# Shaping a nanobody against a bacterial DUF3761 protein

The target is a bacterial DUF3761 domain-containing protein, possibly just one domain of it. The site combines an extended loop near its N-terminus with several strands and neighbouring loops.

Target sequence: MSVAAQTPAAQPVAKQGACPSGYHSSGNYCTPSSANARFALPHVGSCPSGYHTSGAYCLASSGGAKAAIVKSGSCPSGYHTSGAYCLRN

Starting nanobody: QVQLVESGGGSVQAGGSLRLSCAASGSTSSIVNEGWYRQAPGKQRELVAAIDSDGDTGYADFVKGRFTISRDNAKNTVYLQMNSLKPEDTAVYYCKADAPSRGNPYRFYDYWGQGTQVTVSS

The two are predicted to dock like this:
Amino acid sequence: MSVAAQTPAAQPVAKQGACPSGYHSSGNYCTPSSANARFALPHVGSCPSGYHTSGAYCLASSGGAKAAIVKSGSCPSGYHTSGAYCLRN
Amino acid sequence: QVQLVESGGGSVQAGGSLRLSCAASGSTSSIVNEGWYRQAPGKQRELVAAIDSDGDTGYADFVKGRFTISRDNAKNTVYLQMNSLKPEDTAVYYCKADAPSRGNPYRFYDYWGQGTQVTVSS
């Protein structure tokens, strides 16, 4: 189940060092703990459109980032390739 | 696959209390984070409270100590105790759970309940 085409709600992200702003560490993940937490991806390549680099992560920028995931093989239906990521159409 | 069912919504007078419940079923051991969100008409859905698998909690600023999120692991149920309710708390409240994809640990799915209406009269 996925959210609508608007910027997705913050979700846990695999921890790669210090957690992004608005997140706190929980095991191998950073979990959102503040209303200001932005949807985050691991920084594994150039950040996809609508995201900006922040430490070891790509964070959704204000103004309409779409859902994105780290690419693993082909992108799922409803997504297109954006470098190392799949970005929601 | 995770299914979430909210309950406990209703109508109360300002200053009153309600307790929301979110019962989870399915692959619940994979849940990493759970939370409550709310959406009032014409507004975007907003975080109210979150609790992670370590039991650490976070709250939106507007909560100001009035709400408490908790979890009963034996029942796979997350609660939102709402005290000192105000008319501006009127909204549909949704439970959300986040769990990683089985095939890709960098991918999370969010699961949402159907929502429960909370109405606070002045």

Numbering is sequential along each chain and follows no antibody scheme. The binder's variable loops are called CDR1, CDR2 and CDR3. All structures and binding effects here are computed estimates that experiments would have to confirm.

## 1. Asparagine 104 and phenylalanine 108 to leucine

Both changes lie in CDR3, where Asn104 only grazes the target's Val70 and Ser72, while Phe108 rests against its Gln11, Pro12 and Tyr29. With both leucines in place, predicted binding is weaker than for the starting design. The variant cannot be positioned reliably, and neither change can be blamed alone.

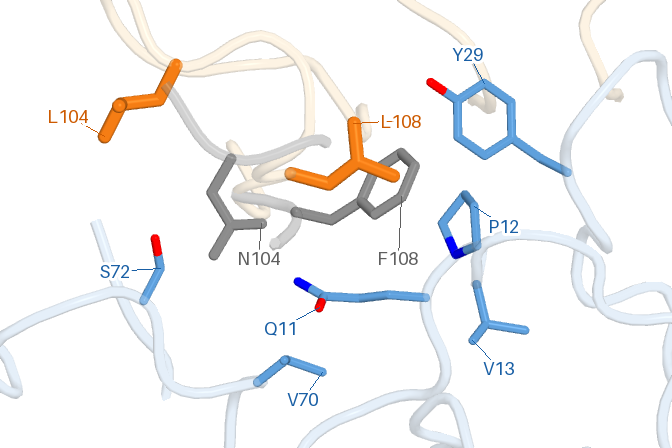
Asparagine 104 and phenylalanine 108 to leucine, overlaid on the earlier pose, with old side chains gray, new ones orange and target residues, including Gln11, Pro12, Tyr29, Val70 and Ser72, blue. Throughout, dashed lines are the polar contacts of just the one model drawn; a bond that most other predictions lack is treated as absent in the text.

## 2. Alanine 50 to serine

Ala50 in CDR2 lightly brushes target Pro32. Serine here versus the best design so far is computed to be about equivalent, so alanine stays. The serine hydrogen-bonds to Pro32's backbone, but binder Tyr37 loses contact with target Ala9, perhaps cancelling the gain.

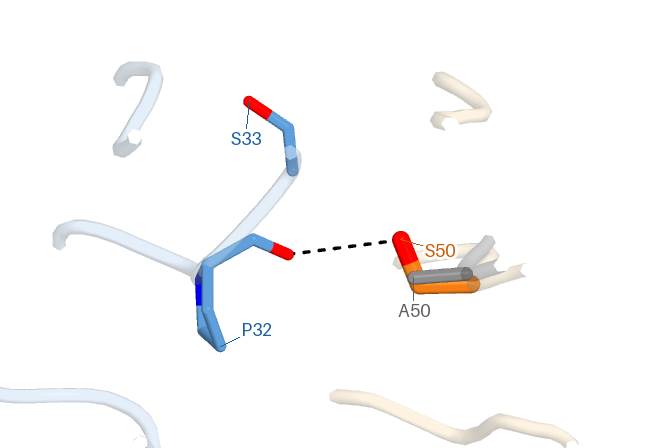
Alanine 50 to serine, beside target Pro32 and Ser33.

## 3. Aspartate 52 to tyrosine

Asp52 in CDR2 hydrogen-bonds to the target's His24 and Thr31. The modelled interaction between the target and the tyrosine variant suffers. No dependable structure emerges, but a bulky ring probably cannot reproduce the short carboxylate's bonds.

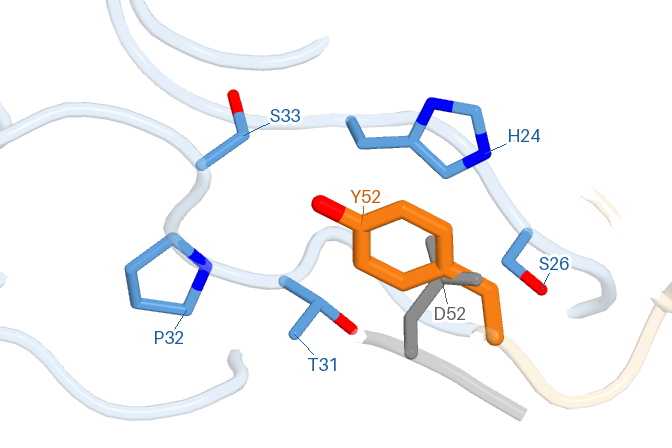
Aspartate 52 to tyrosine, near target His24, Ser26 and Thr31.

## 4. Glycine 58 to serine

Gly58 in CDR2 scarcely reaches target Ser33. With serine, predicted affinity stays roughly put, and glycine remains. The binding geometry is uncertain, leaving no evidence that the small hydroxyl finds a partner.

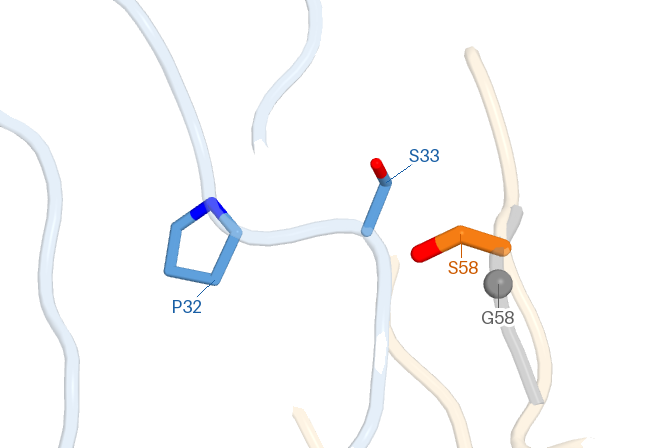
Glycine 58 to serine, beside target Pro32 and Ser33.

## 5. Serine 53 to arginine and arginine 107 to lysine

Ser53 in CDR2 skims target Ser26, and Arg107 in CDR3 leans on target Ile69. With both changes in place, binding is expected to be weaker than for the best design so far. The new contacts are unresolved, and either change could be responsible.

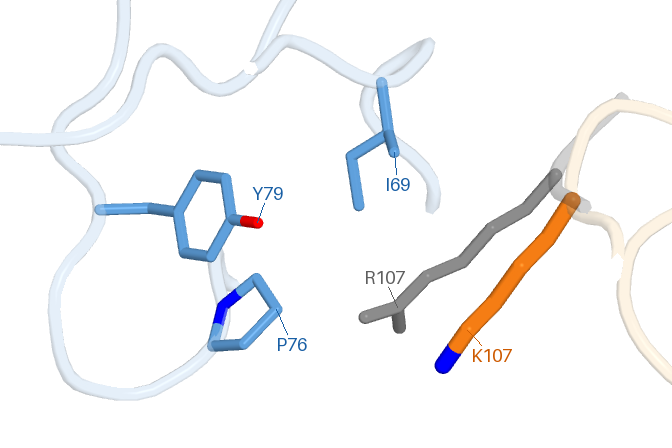
Arginine 107 to lysine, with target Ile69, Pro76 and Tyr79.

## 6. Tyrosine 106 to glycine

Tyr106 in CDR3 lies against the target's Ala14, Pro42 and Val70. Compared with the best design so far, the glycine variant is predicted to bind more weakly. Its placement is unclear, but removing the ring likely uncovers this nonpolar patch and loosens the loop.

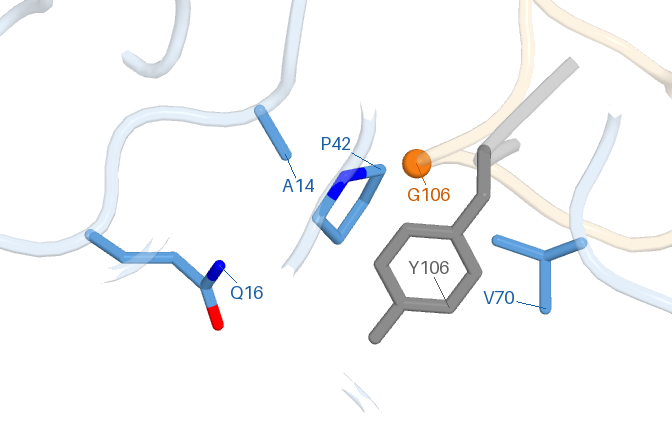
Tyrosine 106 to glycine, with target Ala14, Gln16, Pro42 and Val70.

## 7. Phenylalanine 108 to glutamine

Binder Phe108, which contacts target Gln11, Pro12 and Tyr29, now changes alone. The computed interaction with the glutamine variant suffers. There is no trustworthy structure to inspect, though a polar amide plausibly makes a poor partner for proline and tyrosine rings.

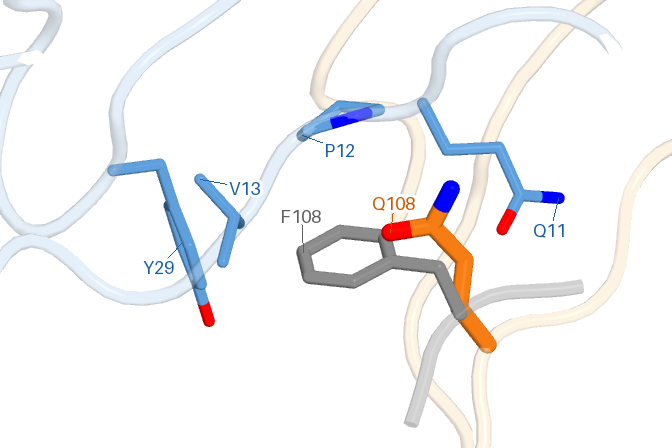
Phenylalanine 108 to glutamine, overlaid on the earlier pose, with target Gln11, Pro12, Val13 and Tyr29.

## 8. Phenylalanine 108 to methionine

The same ring beside target Gln11, Pro12 and Tyr29 gives way to methionine. Affinity is expected to increase, and this becomes the best design so far.

Met108 keeps those partners. Nearby, binder Asp98 and Tyr106 gain hydrogen bonds to target Gln11 and Gln16, respectively, and binder Pro105 settles against target Tyr29. Methionine is less polar than glutamine and more flexible than phenylalanine, so it may fill this space while letting its neighbours fit better.

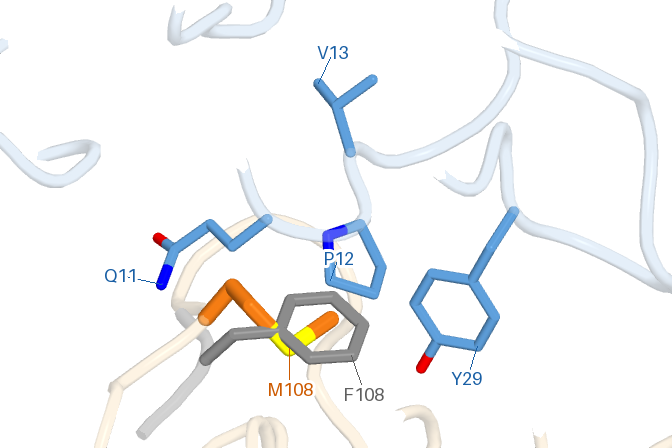
Phenylalanine 108 to methionine, with target Gln11, Pro12, Val13 and Tyr29.

## 9. Asparagine 33 to phenylalanine and aspartate 56 to lysine

At this stage Asn33 in CDR1 contacts target Pro12, while Asp56 in CDR2 hardly meets target His24. With both changes in place, predicted binding is stronger than for the best design so far, and both carry forward.

Phe33 spans target Pro12, Thr31 and Pro32, Lys56 lies along His24, and the binder's framework Gln44 picks up target Gln6. Aromatic rings pair well with prolines, and lysine reaches farther than aspartate, so either change or both may help.

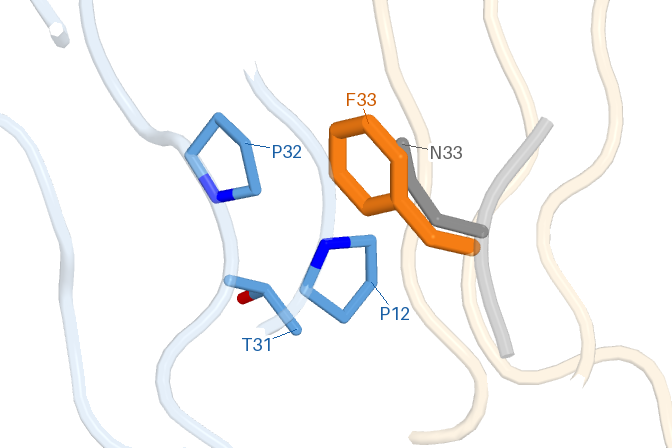
Asparagine 33 to phenylalanine, with target Pro12, Thr31 and Pro32.

## 10. Arginine 107 to serine

Binder Arg107 now rests on target Ser72 and hydrogen-bonds to the target backbone at Val70 and Ser72. Against the best design so far, modelled binding with serine is far weaker. Ser107 holds no lasting contact, and binder Asp98 loses its bond to target Gln11. Serine is probably too short to reach the backbone that arginine engages.

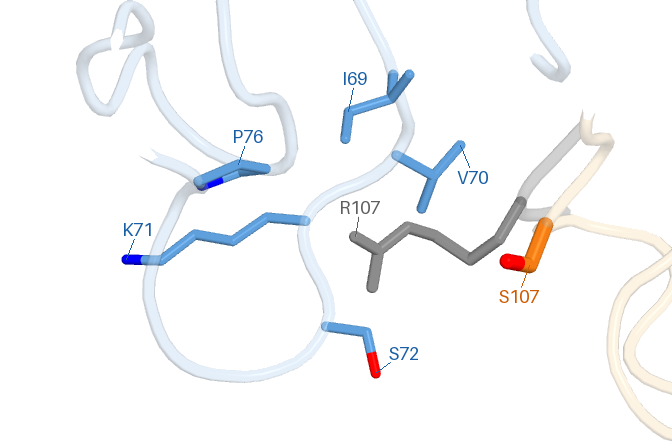
Arginine 107 to serine, near target Ile69, Val70 and Ser72.

## 11. Methionine 108 to phenylalanine

Binder Met108, seated against target Gln11, Pro12 and Tyr29, reverts to the original residue. The predicted interaction suffers greatly, so methionine stays.

The ring trades Gln11 for target Val13, while binder Asp98 and Gln44 lose their packing against target Gln11 and Gln6. New contacts from binder Tyr37, Leu47 and Asp52 apparently fail to compensate. As in round 8, a flexible chain seems to fit better around Gln11.

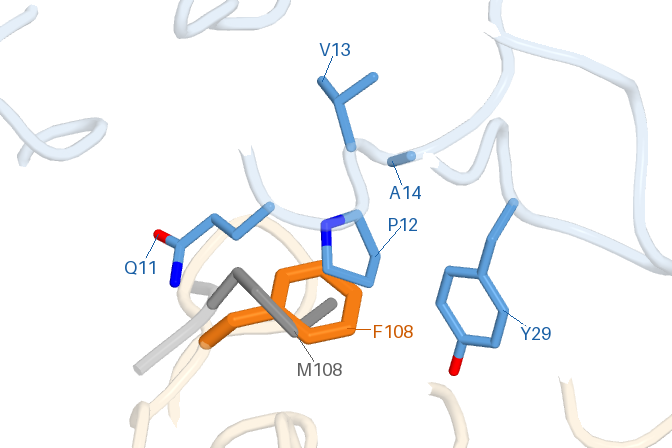
Methionine 108 to phenylalanine, near target Gln11, Pro12, Val13 and Tyr29.

## 12. Proline 105 to isoleucine

Pro105 in CDR3 touches the target's Ala14 and Tyr29. With isoleucine, affinity is predicted to increase, and the change is kept. Ile105 has the same partners, and binder Arg107 loses its bond to target Ser72, so the contacts do not explain the gain.

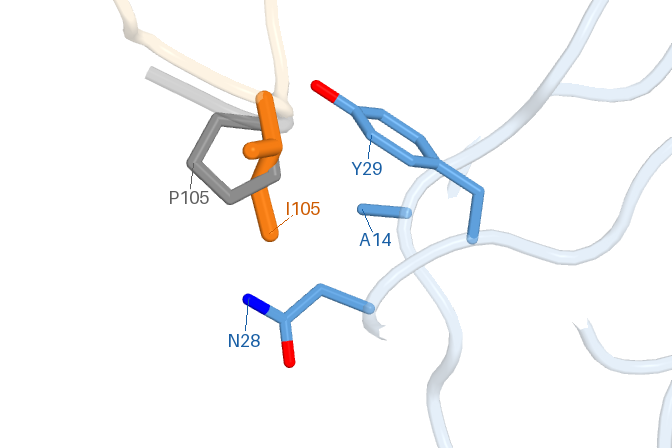
Proline 105 to isoleucine, with target Ala14, Asn28 and Tyr29.

## 13. Valine 32 to tryptophan

Val32 in CDR1 nestles against target Pro12 and Tyr29. With tryptophan in place, computed binding is far weaker than for the best design so far. No reliable arrangement is found. The large indole may overcrowd a patch already shared with binder Met108.

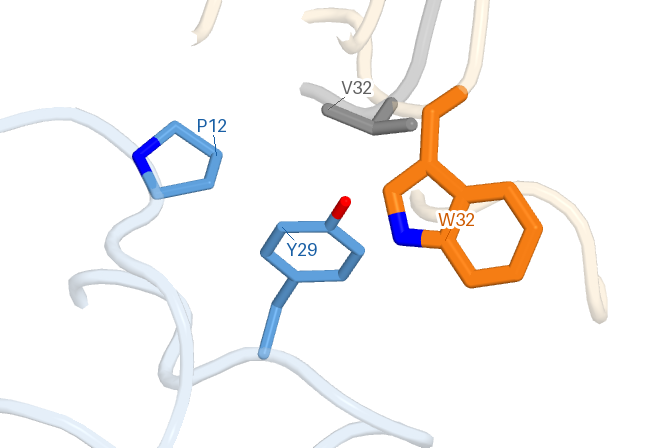
Valine 32 to tryptophan, with target Pro12 and Tyr29.

## 14. Tyrosine 106 to leucine

Binder Tyr106 covers target Ala14, Pro42 and Val70, hydrogen-bonds to target Gln16, and pairs backbone to backbone with Val70. Next to the best design so far, the leucine variant is predicted to bind more weakly.

Leu106 retains only the packing against Pro42 and Val70. Binder Tyr109 also loses target Tyr79, although binder Arg107 gains contacts. Together with round 6, this suggests that the position needs tyrosine's reach and shape as well as nonpolar surface.

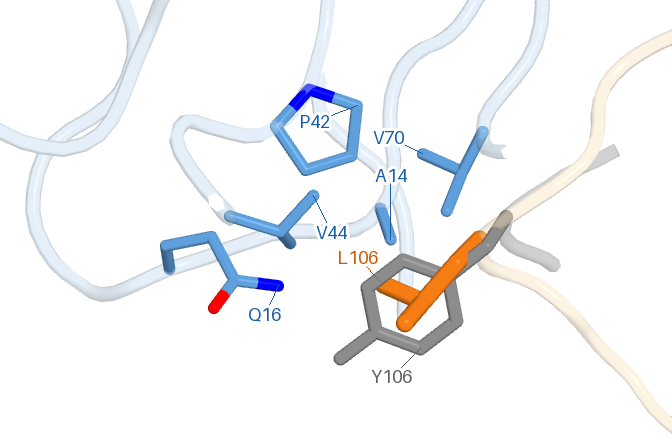
Tyrosine 106 to leucine, near target Ala14, Gln16, Pro42 and Val70.

## 15. Glycine 58 to leucine

Gly58 in CDR2 now has no consistent target partner. With leucine, affinity is expected to rise, and the change carries forward. Leu58 lies across the target loop of Pro32, Ser33, Ser34 and Ala35. It likely fills a gap that the serine of round 4 is too small to bridge.

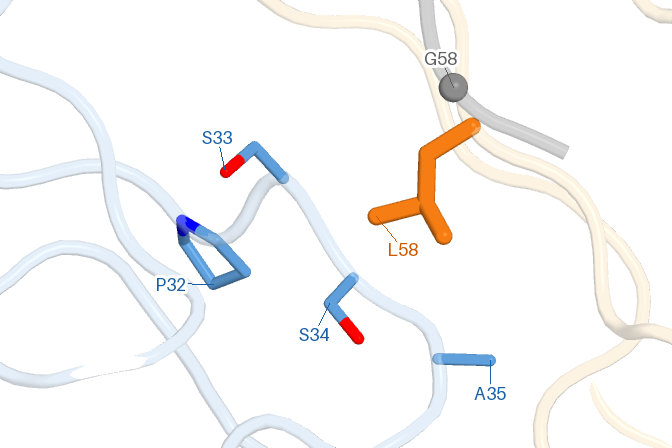
Glycine 58 to leucine, with target Pro32 through Ala35.

## 16. Leucine 58 to methionine

Binder Leu58, covering target Pro32 through Ala35, becomes methionine. With this in place, predicted binding is about the same as for the best design so far, so leucine stays. Met58 misses Ala35 but keeps the rest, suggesting that nonpolar bulk matters more here than exact shape.

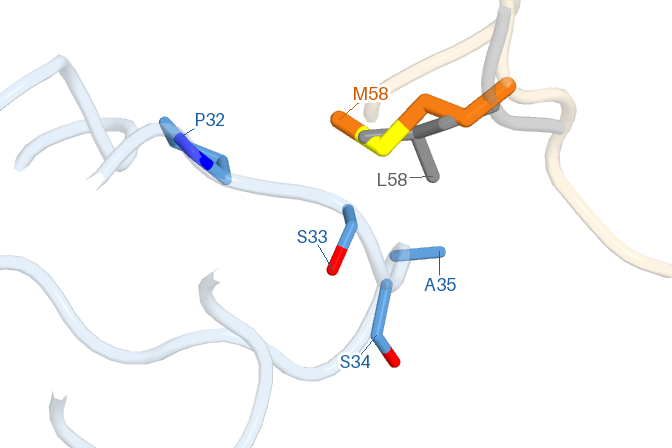
Leucine 58 to methionine, with target Pro32 through Ala35.

## What this target wants from a binder

The overall best design comes from round 15 and carries Phe33, Lys56, Leu58, Ile105 and Met108. It is predicted to bind far better than the starting design, and its interface is modelled with confidence.

Final nanobody: QVQLVESGGGSVQAGGSLRLSCAASGSTSSIVFEGWYRQAPGKQRELVAAIDSDGKTLYADFVKGRFTISRDNAKNTVYLQMNSLKPEDTAVYYCKADAPSRGNIYRMYDYWGQGTQVTVSS

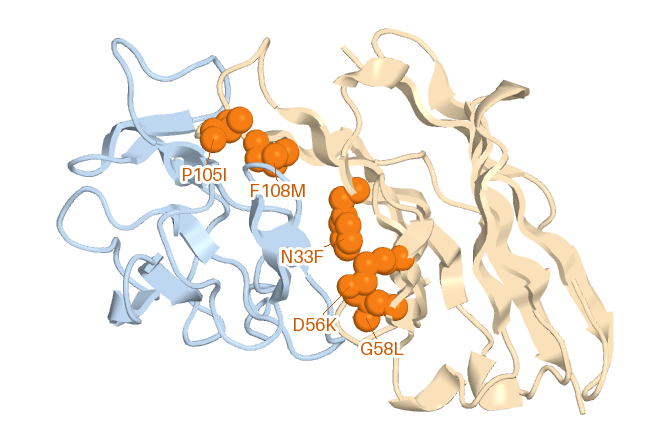
The whole final complex, with the target pale blue, the binder pale orange and side chains that differ from the start as orange spheres.

The predictions favor closely fitted nonpolar side chains around the target's Pro12 and Tyr29. The binder supplies a compact valine at 32, isoleucine at 105 and flexible methionine at 108. Phenylalanine at 33 joins this cluster, though its benefit is seen only together with lysine at 56. At binder position 58, leucine or methionine suits the target loop beginning at Pro32.

Around that core, the predictions favor keeping binder Tyr106 over target Ala14, Pro42 and Val70, the long Arg107 bonded to the backbone of target Val70, Ser72 and Ser74, and the short Asp52 bonded to target His24. They argue against large rings at binder positions 32 and 52, smaller side chains at 106 and 107, and either a polar amide or a rigid ring at 108.